Reshaping a minibinder against a VOC family protein

An exposed strand edge asks for backbone hydrogen bonds, a hydrophobic helix face asks to be covered, and charged loops need either water or polar partners. This site on a VOC family protein from Actinomycetes posed all of these problems to a 64-residue minibinder.

Target sequence: MARLHDIVIDCARPAVTARFWAAALDGYAVAPYDDAELARLRALGIAGPEDDPTVLVEPRGVGPRLWCRLVPEPKRTRNRLHLDLVSPAPP

Starting binder: GEQRVSIEFTAKMIEDKFDRGAEILSAKSRPEGDNLVITTRAKDKNTKEEKTVDLPFPATPLPN

The predicted pose of the binder on its target:
Amino acid sequence: MARLHDIVIDCARPAVTARFWAAALDGYAVAPYDDAELARLRALGIAGPEDDPTVLVEPRGVGPRLWCRLVPEPKRTRNRLHLDLVSPAPP
Amino acid sequence: GEQRVSIEFTAKMIEDKFDRGAEILSAKSRPEGDNLVITTRAKDKNTKEEKTVDLPFPATPLPN
């Protein structure tokens, strides 16, 4: 039996994509960059969080975590995704 | 009131709207025609200027 753990969004610019979803989804935030995360970036030769190839967007409560993951320039069309949201109704 | 809606997106639709390092300070959603529009307040990393950036996503209302 499989269990959902994370949802991965393949993207060219993980940092800004992650910040967008953290702002757009109530109860989500970009995971903070503590000393361990900054050391991980240094070990990979990455200058800072803006260039992190794998940015995590995590819920404060229950819900799937979202990973924004850098993929190389694609040879094919990027994946389409759908999100089912609850949002304000029209007047 | 609130509604359920399914939006379709690619990461490119988001990434093309923002400059490198842009902060996204807030976001709100509203329906507009066949889209859900997510309106952001974004702050430019270099000039510090704040602006509104709208991202329309094709949307389908979902039944109750």

Every structure and every effect on binding described here came from computation, not measurement.

At the start, the binder's first strand paired with target residues 81 to 89, while its helix and remaining strands lay against the target helix bearing F20 and W21. Each mutant was made from the running best and compared with it.

The mutant F9L, A11S, F57Y scored above the start and became the running best. Loop residue L9 kept phenylalanine's contacts with target W21, L81 and L83 and added target I9 and H82. In the binder's helix, S11 reached target T17, while Y57 in the fourth strand shifted from target F20 to W21. Leucine may have fitted the hydrophobic pocket better, although its contribution was not isolated.

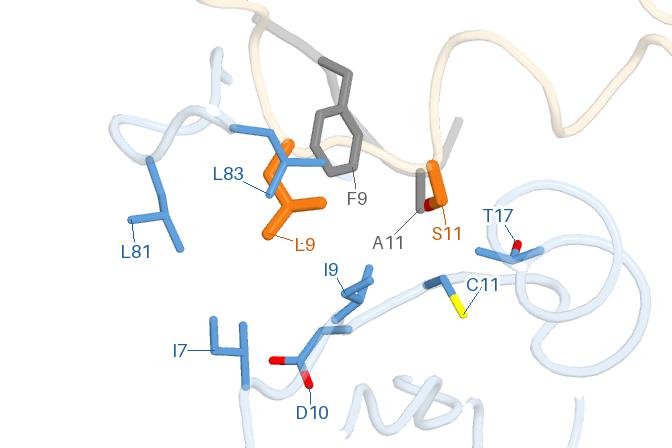
F9L and A11S near target I9, C11, T17 and L81, with old side chains gray, new ones orange and target residues blue. Here and below, any dashes link polar atoms that lie close in one sampled model; a bond that most other predictions lack is treated as absent in the text.

R4L, in the first strand, raised predicted affinity and was kept. Arginine had only grazed the target strand, whereas leucine rested against target D84 and L85. Even beside an acidic residue, nonpolar packing apparently offered more than a positive charge.

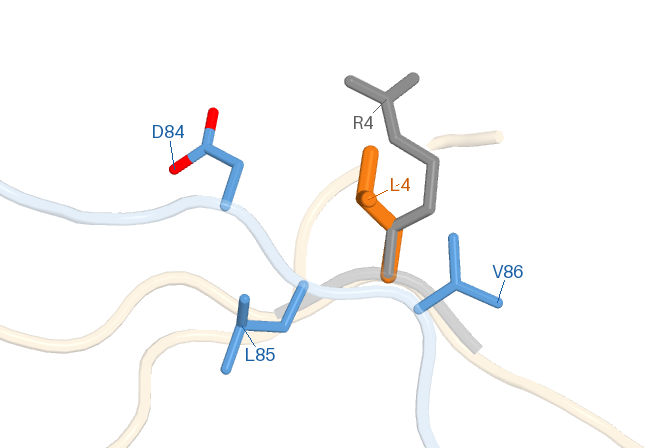
R4L beside target D84, L85 and V86.

With T10S, I14T and L55F, the modelled interface improved, and all three were carried forward. Loop residue S10 remained peripheral. In the helix, T14 kept target F20 but gave up T17 and W21, and F55 in the fourth strand met F20 as leucine had. Pairing aromatic rings may have helped, but the contacts did not clearly explain the gain.

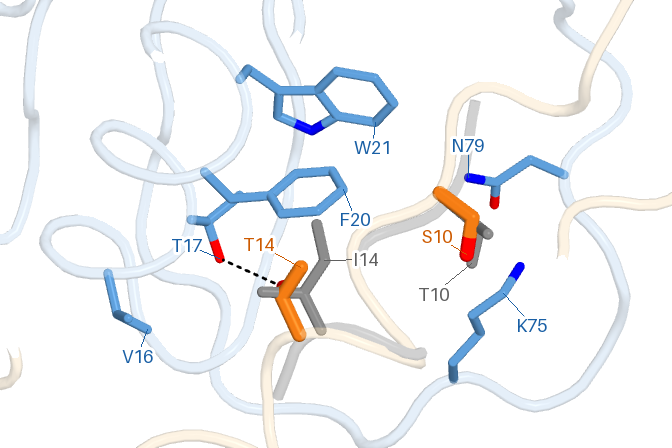
I14T and T10S with target T17, F20, W21 and N79.

S6Y, L9W and F18W together scored far below the running best. S6 had hydrogen-bonded to target H82 and D84, L9 had occupied the pocket, and F18 had touched target V16 and F20. The mutant could not be placed reliably, so crowding by the larger rings was only a plausible explanation.

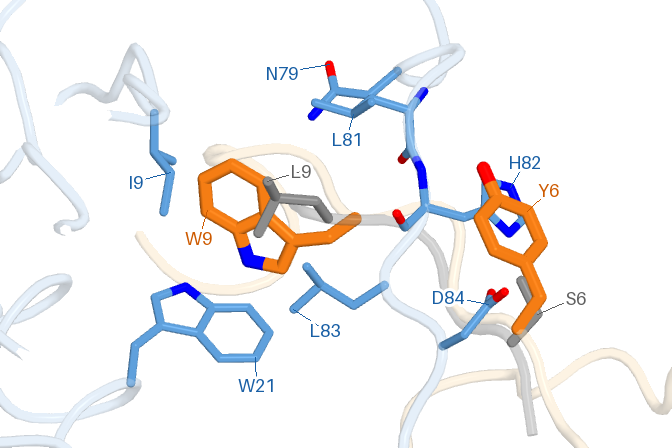
L9W and S6Y laid onto the earlier pose, near target W21, L81, H82 and D84.

E15K with I24V was expected to be a much weaker binder. From the binder's helix, E15 had hydrogen-bonded to the backbone of target A12 and lain against R13; lysine scarcely reached R13. V24 in the second strand exchanged target F20 for A23. Lysine's side chain cannot accept hydrogen bonds, and the target arginine may also have repelled it.

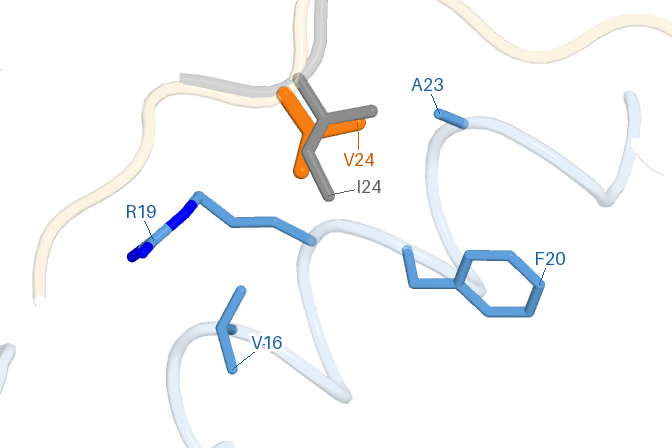
I24V beside target R19, F20 and A23.

The calculation strongly disfavored G1I, R20K and Y57M. I1 preserved the backbone bond to target A89, but loop residue K20 lost arginine's salt bridge to target D51, and M57 lost tyrosine's contacts with target F20 and W21. Either loss could have contributed.

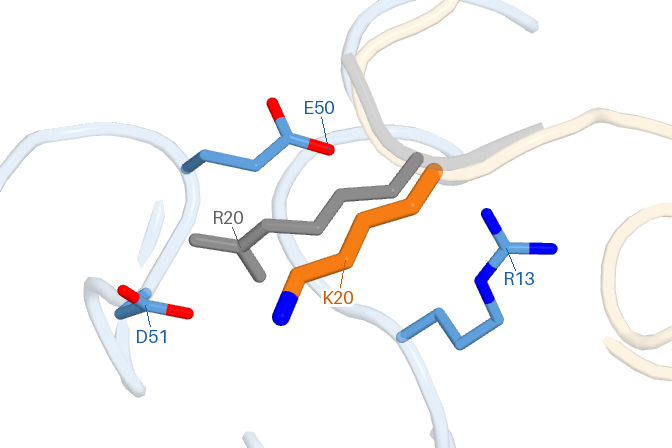
R20K near target R13, E50 and D51.

For L9Y, E15W and F18E, predicted affinity was far lower. No dependable pose emerged, leaving the new contacts unknown. The substitutions enlarged the pocket residue, removed the carboxylate near target A12 and put a charge where a ring had covered target V16 and F20, all possible liabilities.

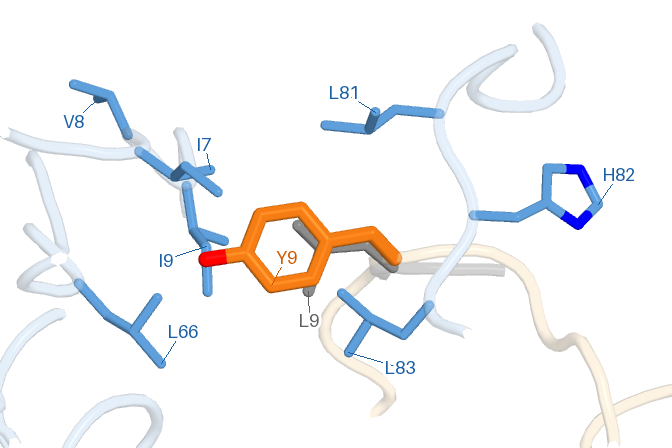
L9Y with target I9, L66, L81 and L83.

On substituting E8R, L9A and S29Y, the modelled interface deteriorated sharply. In the first strand, R8 touched target H82 but lost glutamate's salt bridge to target K75 and its bond to the N79 backbone. A9 retained target W21 but no longer reached target I9 or L83, probably underfilling the pocket. New contacts from Y29, in the second strand, to target A24 and P88 did not compensate.

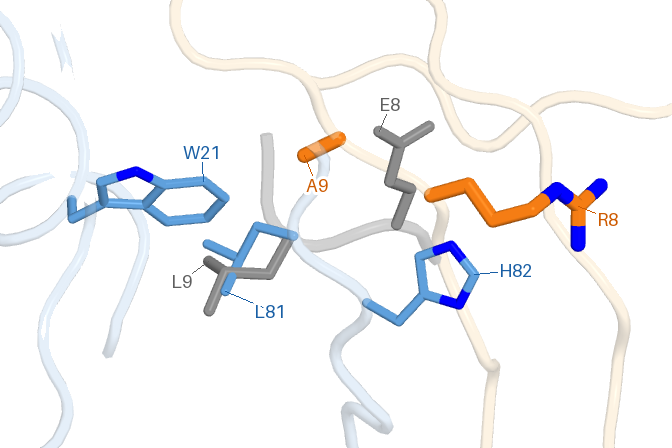
L9A and E8R near target W21, L81 and H82.

P31V with A42Y was favored by the calculation and became the running best. In the second strand, V31 formed a backbone hydrogen bond with target P88. Proline lacks the amide hydrogen needed to donate such a bond. Position 42, in the third strand, made no lasting target contact before or after, so V31 was the likelier contributor, though it was not tested alone.

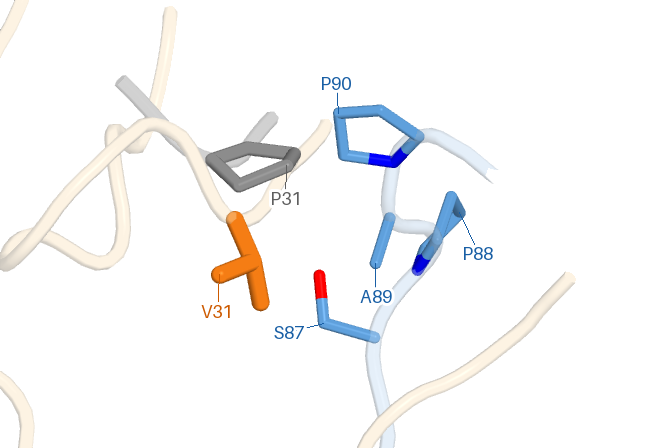
P31V beside target P88, A89 and P90.

G1I, D44E and T47S gave higher predicted affinity and were retained. I1 kept the backbone bond to target A89 and added side-chain contact with A89 and P91, which glycine could not supply. Binder loop positions 44 and 47 stayed clear of the target. G1I had earlier appeared in a disfavored mutant without this packing, a reminder that a combination's outcome need not apply to each member.

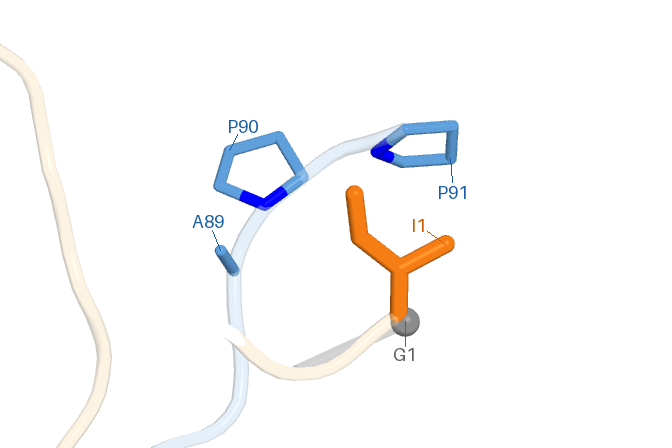
G1I beside target A89, P90 and P91.

S29E alone scored far below the running best. Serine had bonded to target S87 through both backbone and side chain. Glutamate kept a side-chain bond but lost the backbone one, while binder I1 and L4 lost contact with target P91 and L85, respectively. The longer, charged residue may have disturbed the neighboring strands.

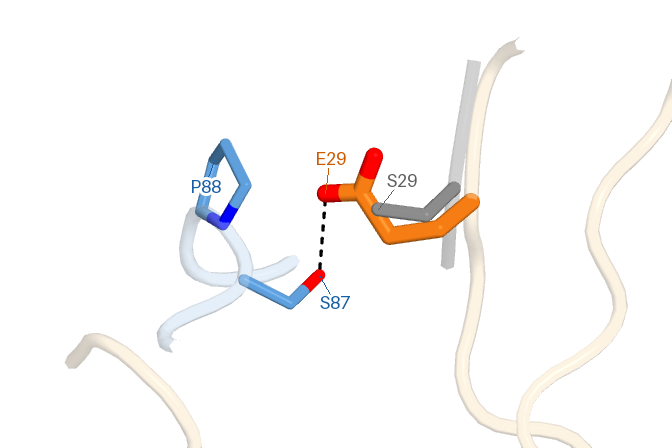
S29E next to target S87 and P88.

Predicted affinity fell steeply with I1V, S26A and L36E. The shorter V1 lost its packing against target A89 and P91, and A26 remained marginal to the interface. In the third strand, L36 had brushed target L85 and S87, whereas E36 made no stable contact. A charge in these partly nonpolar surroundings may have been costly.

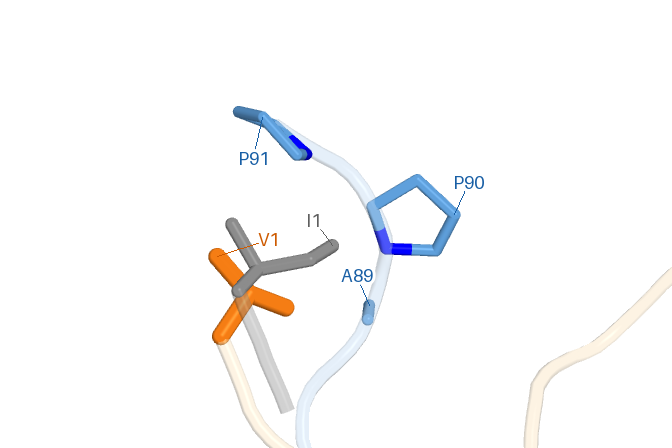
I1V near target A89, P90 and P91.

The combination L4I, E15R, A22S was heavily disfavored. I4 sat more loosely against target D84 and L85, while loop residue S22 kept the backbone bond to target R19. R15 lost glutamate's bonds to target A12 and R13 and turned toward P72 and P74. Together with E15K, this suggested that a positive charge was poorly suited here.

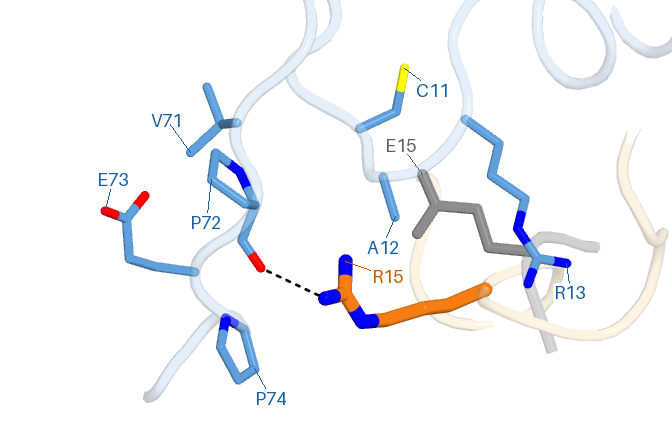
E15R among target A12, R13, P72 and P74.

Q3V, T14I and A27E were expected to yield a far weaker binder. Yet each gained contacts: V3 with target A89, I14 with target V16 and W21, and E27 with target F20 and the A24 backbone. Burying a carboxylate against the helix, or losing the backbone bond from binder S29 to target S87, may have outweighed these gains; the contacts alone did not settle it.

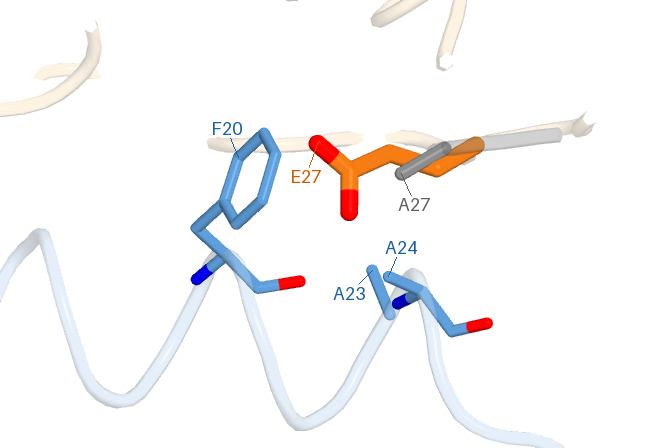
A27E against target F20, A23 and A24.

With E8V, S29A and F55L, the modelled interface deteriorated greatly. V8 left target R78 and N79 for H82, A29 lost the hydrogen bonds to target S87, and L55 still touched target F20. The loss of polar anchors was a plausible cause, since neither valine nor alanine can form side-chain hydrogen bonds.

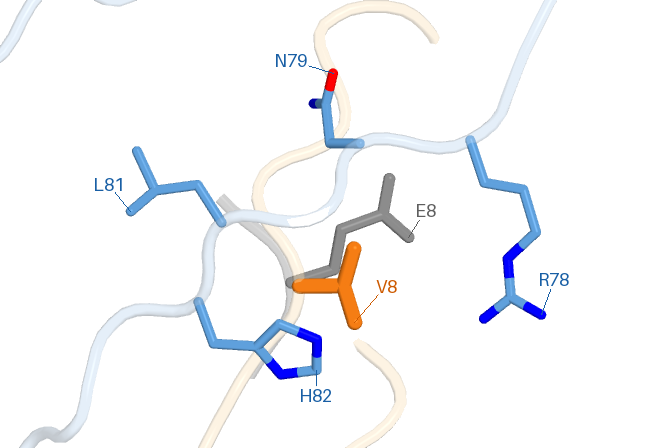
E8V near target R78, N79 and H82.

I1G, L4R and L9F, all returns to starting residues, scored below the running best. G1 lost the packing against target A89 and P91, and R4 traded leucine's contacts for a salt bridge to target D84. F9 kept all the pocket contacts, hinting that the cost lay more at binder positions 1 and 4.

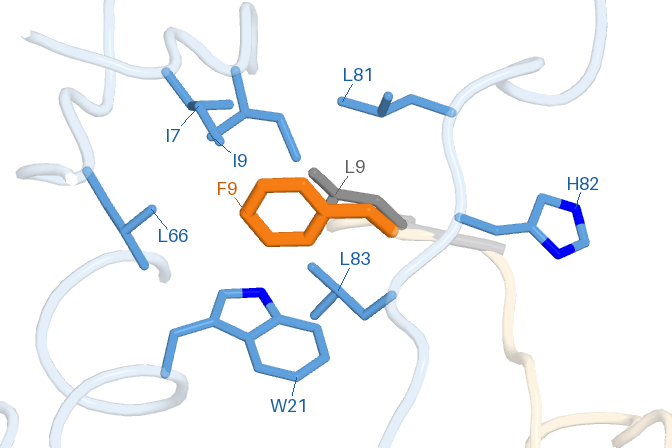
L9F among target I9, W21, L81 and L83.

I1G, L4R and R20K lowered predicted affinity. G1 again lost its packing, and R4 again paired with target D84. Here K20 preserved the contact with target E50 and the salt bridge to D51, so lysine could fill that role in some settings. The shared reversions were the simplest explanation for this mutant and the previous one.

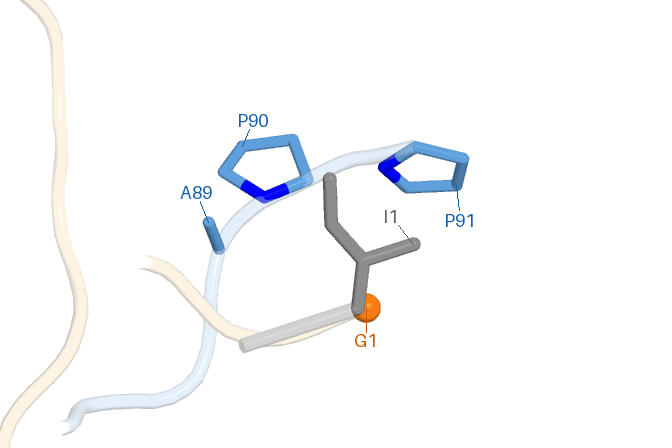
I1G beside target A89, P90 and P91.

The best design overall carried G1I, R4L, F9L, T10S, A11S, I14T, P31V, A42Y, D44E, T47S, L55F and F57Y. It scored far above the start, and its interface was predicted with confidence.

Final binder: IEQLVSIELSSKMTEDKFDRGAEILSAKSRVEGDNLVITTRYKEKNSKEEKTVDFPYPATPLPN

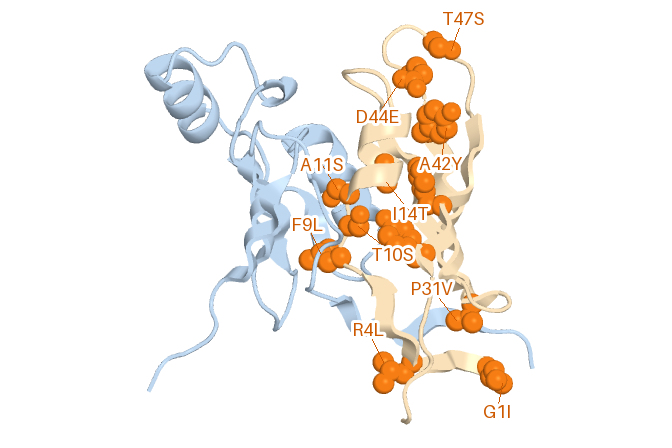
The final complex, with the target pale blue, the binder pale orange and side chains that differ from the start as orange spheres.

The predictions favored a binder that paired its first strand with target L81 to A89 and added a backbone bond from V31 to target P88. Along this stretch they favored aliphatic binder residues: isoleucine at 1, leucine at 4, and leucine at 9 in the pocket lined by target I9, W21, L81 and L83. Binder T14, I24, I38, F55 and Y57 gave target F20 and W21 a largely nonpolar cover.

The favored polar anchors were binder S6 at target H82 and D84, binder S29 at target S87, binder E8 and E15 at the target's loop backbones, and binder R20 at target D51. Glutamate at binder position 29 was disfavored on its own. Other things to avoid were inferred from combined substitutions and were therefore less certain: positive charges at 8 or 15, acids at 18, 27 or 36, and alanine, tyrosine or tryptophan at 9.